Point mutations in a nanobody modelled against a DUF4440 domain-containing protein

The target was a bacterial DUF4440 domain-containing protein: MKATHTKQAIREAMDHLIDRATNFDIEALDTIYHEDFHTTLIMPDSTVQTFNKIEFKAHFAKQAEEGKTQLNTWAEWHDYHILGDSAVCVLSRKHSGMNGEEMKLLCNIELRFEDGRWQVLREQIFLRPLTEA

The starting nanobody, numbered sequentially along its chain, was: QVQLQESGGGLVQAGGSLRLSCAASGSISSAVLVGWYRQAPGKLRELVAAIDYGGRTRYADSVKGRFTISRDNAKNTVYLQMNSLKAEDTAVYYCNALFLAPLNLVSYWGQGTQVTVSS

Co-folded model of the target and the binder:
């Protein structure tokens, strides 16, 4: 196994993703997210919304077009595991809450090594209720 | 950046009706959730009603059957129709829009509109 298949390499790929996302770099994000990417948002009442890569890109591109909002850069890593060309990461992120209060997200991320790089294949994002931060 | 502006608040007698509007400067149609929240003095802000990207709605138990949330994507506006108003509905009402981002969400809030229900 070379340097590409280590926990450090996965962490670097995820840090790169966070960096490019906070700078609204749509072109970079298009290469970081796998062609078959899907993201799933799980609401506090357990209802689920799922978006494919095309839908996801449209949501994010619209955000960039309408003026930049600085994304929170904070991340807390809980776990990651590599098995061959697959990896899974679990991390917390923050998003802006009411009145400047920050609220945590729990994210489960699946990556695949393909075309010489780690690409994000799945995101599952668990949204906390606004009143429970 | 998306800016949200609420309007339609005011003073109304119990049993009356108001319609709140939340107009967005950016596209509201791509929001994964748009919601109305309210906060009375000394209380925590609470969800009143929300509509998701697919059009599914949800309501707090205290307003179910009396309030209706709706979205007009052509006008880039979300509405809250409030019927059979009660004194307990007195609060500042806020619009919130939630957008998807890589490994994250982005939330925008309006400045709020006061609703006062007199008995």
């Amino acid at each position: 196994m070379k340097a590409t298949h280590t926990k450090q390499a996965i962490r670097e790929a995820m840090d790169h993703l966070i960096d490019r996302a906070t700078n609204f770099d749509i072109e970079a994000l298009d290469t970081i997210y796998h062609e078959d990417f899907h993201t799933t948002l799980i609401m506090p009442d357990s209802t689920v919304q799922t978006f494919n890569k095309i839908e996801f890109k449209a949501h994010f591109a619209k955000q960039a077009e309408e003026g930049k909002t600085q994304l929170n850069t904070w991340a807390e890593w809980h776990d990651y595991h590599i098995l061959g060309d697959s990896a899974v990461c679990v991390l917390s992120r923050k998003h802006s809450g009411m009145n400047g209060e920050e609220m945590k997200l729990l994210c489960n991320i699946e990556l695949r090594f393909e075309d010489g790089r780690w690409q994000v294949l799945r995101e599952q994002i668990f949204l906390r209720p606004l009143t429970e931060a | 950046q998306v800016q949200l502006q609420e309007s339609g608040g005011g003073l109304v007698q119990a049993g009356g009706s108001l319609r709140l509007s939340c107009a967005a400067s950016g596209s509201i149609s791509s929001a994964v959730l748009v919601g109305w929240y309210r906060q009375a003095p000394g209380k925590l802000r609470e969800l009143v009603a929300a509509i998701d990207y697919g059009g599914r709605t949800r309501y707090a138990d205290s307003v179910k059957g009396r309030f209706t949330i709706s979205r007009d994507n052509a006008k880039n506006t979300v509405y809250l129709q409030m019927n059979s108003l009660k004194a307990e509905d007195t609060a500042v009402y806020y619009c919130n829009a939630l957008f998807l981002a890589p490994l994250n969400l982005v939330s925008y809030w309006g400045q709020g509109t006061q609703v006062t229900v007199s008995s």

Binding was never measured, and every structure and outcome described here is a computed prediction.

1. S27R+L105N was expected to hurt, and the starting sequence remained the working design. In CDR3, Leu105 had rested against the target's Leu41, His95, Leu105 and Leu127, a largely nonpolar patch that asparagine only grazed. In CDR1, Arg27 kept a backbone hydrogen bond to target Glu66 but lost the contact with Lys62. A polar amide probably suited the patch poorly, although either mutation could have been responsible.

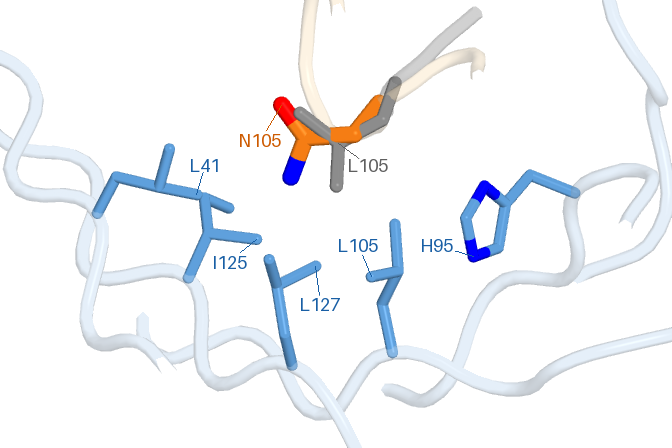
L105N beside target Leu41, His95, Leu105, Ile125 and Leu127, with the old side chain in gray, the new one in orange and target residues in blue. In every panel, a dashed line is a polar contact in that particular model; the text follows the consensus of the predictions, so the two can differ.

2. V106S left the modelled interface about level and was not adopted. This CDR3 position exchanged a contact with target Thr69 for a hydrogen bond to Gln63, suggesting that a small polar side chain served as well as a nonpolar one.

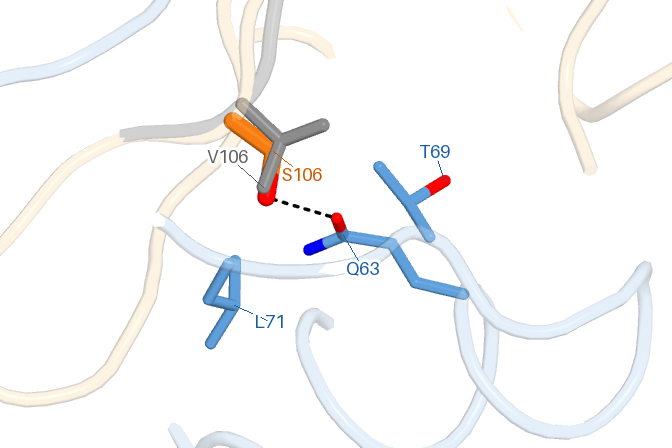
V106S with target Gln63, Thr69 and Leu71.

3. With R58G, the modelled interface deteriorated. Arg58 in CDR2 had lain against target Asp45 and formed a salt bridge with it, whereas glycine made no lasting contact. Loss of the charge pair was the likely cause, and the arginine was retained.

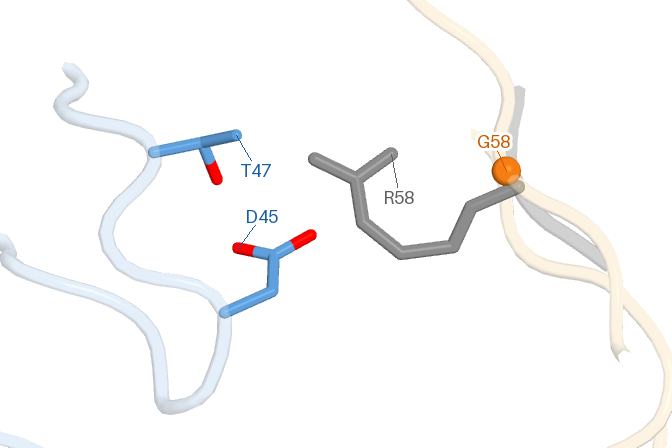
R58G with target Asp45 and Thr47.

4. The next candidate, V32F, was expected to hurt and was set aside. Val32 in CDR1 had touched target Leu41 and Phe51 and hydrogen-bonded to Gln49 through its backbone. Phenylalanine reached Met43 as well, but that bond disappeared, as did the contact between binder Leu33 and target Met43. The ring may have displaced its neighbours from a site that valine already filled.

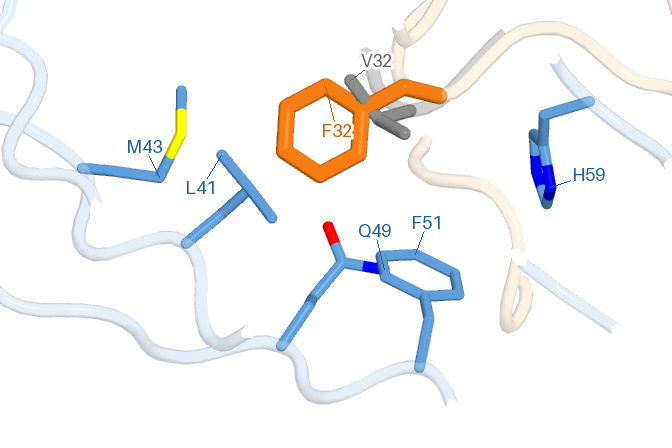
V32F among target Leu41, Met43, Gln49, Phe51 and His59.

5. P102R+Y108N made the modelled interface deteriorate sharply and was discarded. Pro102 in CDR3 had occupied a hydrophobic pocket lined by target Ala21, Leu29, Tyr33, Phe56 and Phe60, while Tyr108 had hydrogen-bonded to target Thr69. The candidate could not be placed reliably on the target, so its contacts were unknown. Burying a long, charged arginine would plausibly be costly, but the two mutations were not separated.

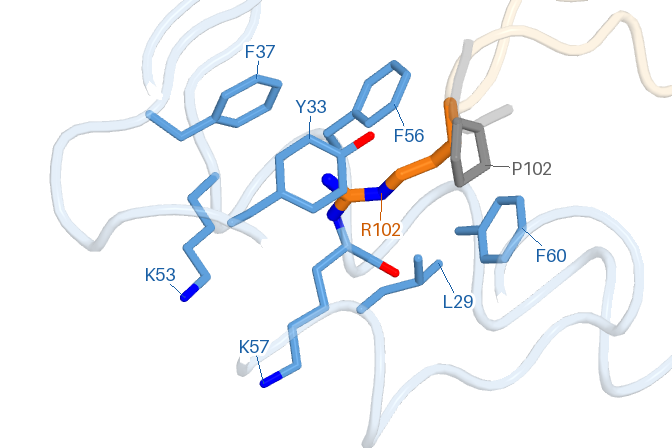
P102R with target Leu29, Tyr33, Phe37, Lys53, Phe56, Lys57 and Phe60.

6. A101F+L103Y was expected to hurt severely, and neither CDR3 mutation was kept. Position 101 moved from target Phe60 to Phe51 and His59. Leu103 had sat among target Met14, Leu17, Ile18 and Ile109, with backbone hydrogen bonds to Arg93 and Glu123. Tyrosine kept only the first of those bonds and reached Ala21, Tyr33, Phe56 and Phe60, previously the partners of binder Pro102. The nanobody took a different pose, perhaps because the site could not hold two added rings.

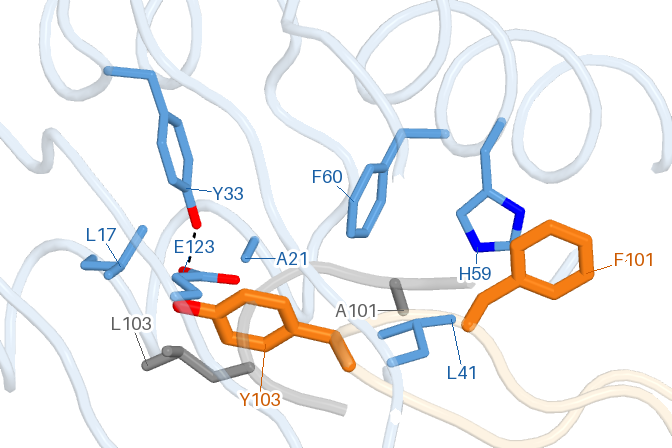
L103Y+A101F with target Leu17, Ala21, Tyr33, Leu41, His59, Phe60 and Glu123.

7. The modelled interface deteriorated with L98G+A101N, leaving the working design unchanged. In CDR3, glycine removed Leu98's faint contacts with target His95 and Leu127, while Asn101 stayed against target Phe60 and added a hydrogen bond to Gln63. However, binder Leu103 lost its backbone bond to target Arg93. Either a more flexible glycine or a bulkier asparagine might have unsettled the loop.

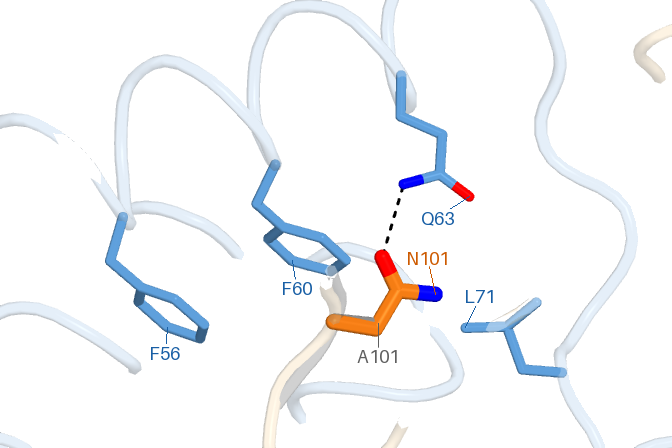
A101N with target Phe56, Phe60, Gln63 and Leu71.

8. L105V improved the modelled interface, and this candidate became the working design. Valine stayed against target His95 but drew back from Leu41, Leu105 and Leu127, while the binder's framework residues Tyr37 and Arg45 gained contact with target Thr131. The local contacts alone did not explain the gain. A shorter, still nonpolar side chain may have let the nanobody settle more comfortably.

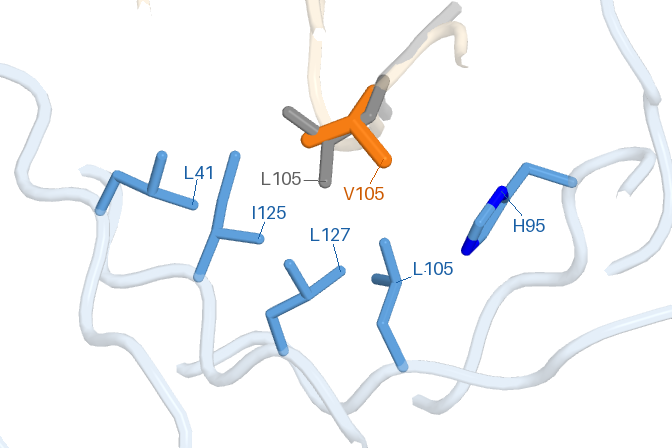
L105V with target Leu41, His95, Leu105, Ile125 and Leu127.

9. V105R was expected to hurt greatly, so valine stayed. Arginine left target His95, hydrogen-bonded to Thr39 and lay against Leu41, Ile125 and Leu127. Both framework contacts with target Thr131 vanished, along with binder Val32's backbone bond to target Gln49. One hydrogen bond probably could not repay the cost of placing a large charged group among aliphatic side chains.

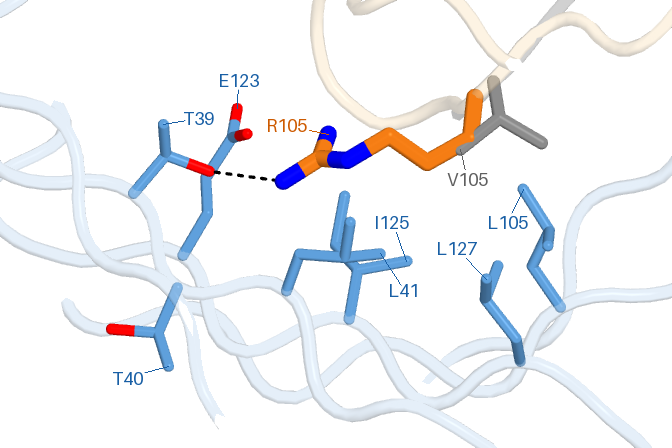
V105R with target Thr39, Thr40, Leu41, Leu105, Glu123, Ile125 and Leu127.

10. Under L103I+N104D the modelled interface deteriorated, and both mutations were dropped. Isoleucine preserved the backbone bonds to target Arg93 and Glu123 but no longer reached Met14. Asp104 formed a salt bridge with target Arg93 in place of asparagine's hydrogen bond to the Lys94 backbone, and the framework again lost touch with target Thr131. The new charge pair evidently did not offset the other changes, though neither mutation could be singled out.

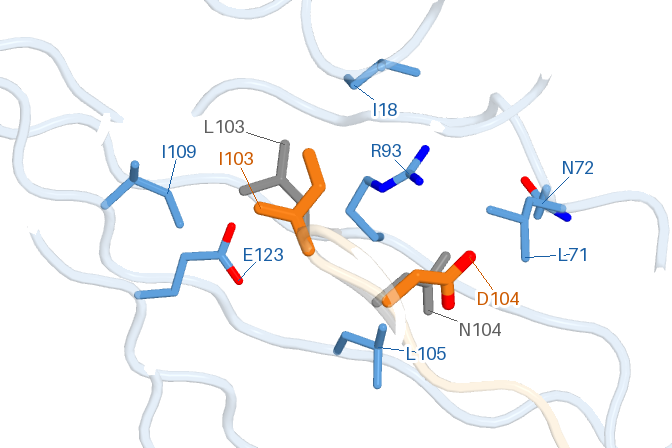
L103I+N104D with target Ile18, Leu71, Asn72, Arg93, Leu105, Ile109 and Glu123.

11. S30T+D52L was expected to help, and both mutations entered the working design. Thr30 in CDR1 kept serine's contact with target His59 and added Lys62. Leu52 in CDR2 kept aspartate's contact with target Gln49 and added Thr47. Binder Arg45 also gained a salt bridge with target Glu101. The extra nonpolar surface at either position may have contributed.

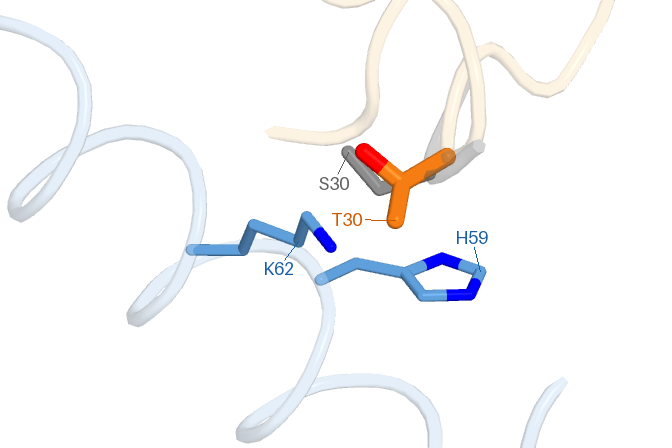
S30T with target His59 and Lys62.

12. T30S+L52T was expected to hurt and was not carried forward. Ser30 made a backbone hydrogen bond to target His59 but lost Lys62, and Thr52 touched target Gln49 without reaching Thr47. The salt bridge from binder Arg45 to target Glu101 also disappeared. This was consistent with a benefit from the previous additions, but again did not distinguish the two positions.

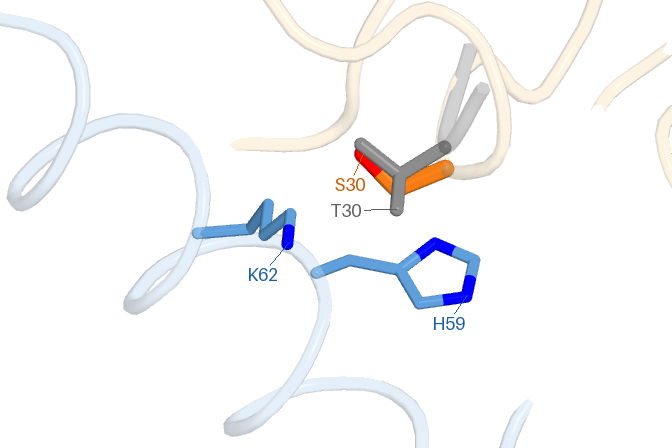
T30S with target His59 and Lys62.

13. With L52D+L103A, the modelled interface improved, giving a new working design. The restored Asp52 touched only target Gln49. Ala103 gave up leucine's contacts with target Met14, Leu17, Ile18 and Ile109, yet held both backbone bonds to Arg93 and Glu123. Elsewhere, binder Val32, Tyr37 and Leu98 gained contacts with target Leu41, Thr131 and Leu127, respectively. The backbone at position 103 therefore seemed to matter more than side-chain bulk, although the gain could not be assigned to alanine alone.

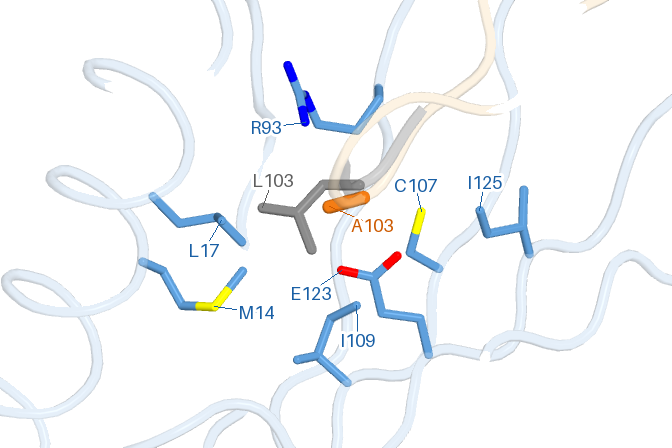
L103A with target Met14, Leu17, Arg93, Cys107, Ile109, Glu123 and Ile125.

14. R56A was expected to make little difference, and the working design was kept. Alanine removed this CDR2 residue's contact with target Thr47. Unlike Arg58, Arg56 had formed no salt bridge, which may explain why it was dispensable.

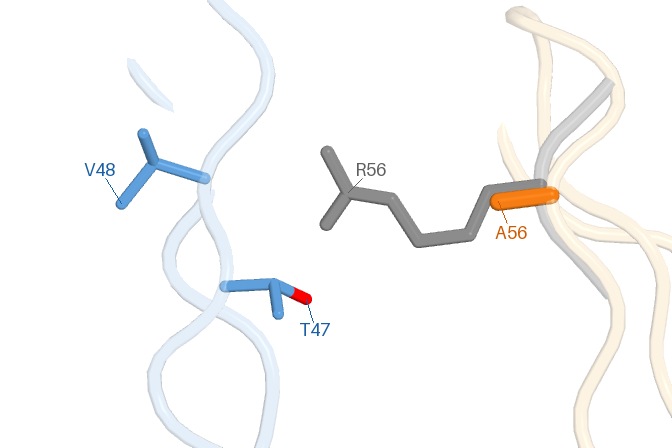
R56A with target Thr47 and Val48.

15. P102M caused a large deterioration of the modelled interface and was rejected. Methionine still touched target Leu17 and Ala21 and made a backbone hydrogen bond to Arg93, but it lost proline's contacts with Leu29, Tyr33, Phe56 and Phe60. Because methionine is also nonpolar, this single mutation suggested that the pocket required proline's compact shape or its restraint on the loop.

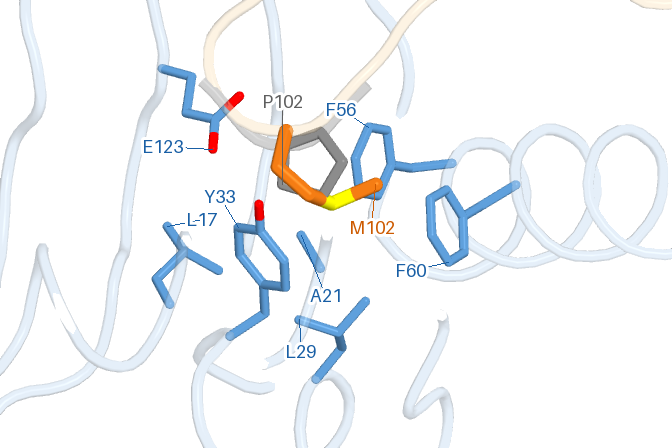
P102M with target Leu17, Ala21, Leu29, Tyr33, Phe56, Phe60 and Glu123.

The best design overall was candidate 13, which differed from the start by S30T+L103A+L105V. Its modelled interface was much improved and was predicted with confidence. Its sequence was: QVQLQESGGGLVQAGGSLRLSCAASGSISTAVLVGWYRQAPGKLRELVAAIDYGGRTRYADSVKGRFTISRDNAKNTVYLQMNSLKAEDTAVYYCNALFLAPANVVSYWGQGTQVTVSS

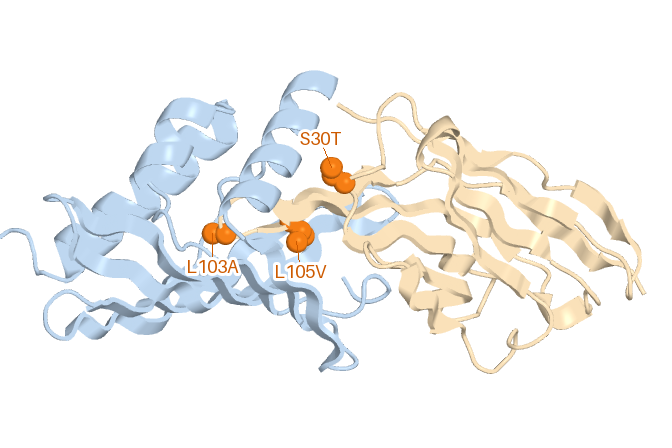
The final complex, with the target in pale blue, the binder in pale orange and the side chains that differ from the start as orange spheres.

Against this target, the predictions favored an interface centred on a compact CDR3. They called for proline at binder position 102, in the pocket formed by target Leu17, Ala21, Leu29, Tyr33, Phe56 and Phe60, and for a small nonpolar valine at 105, against target His95. Alanine sufficed at 103, where the backbone bonded to target Arg93 and Glu123, and the best design kept Ala101 and Asn104. Outside CDR3, the predictions favored valine at 32 beside target Leu41 and Phe51, and arginine at 58 paired with target Asp45. Threonine at 30, against target His59 and Lys62, was supported only in combination, while binder positions 56 and 106 tolerated the substitutions tried. The changes to avoid were replacing Pro102, placing arginine at 105 or phenylalanine at 32, removing the Arg58 side chain, and adding aromatic rings at 101 and 103 together.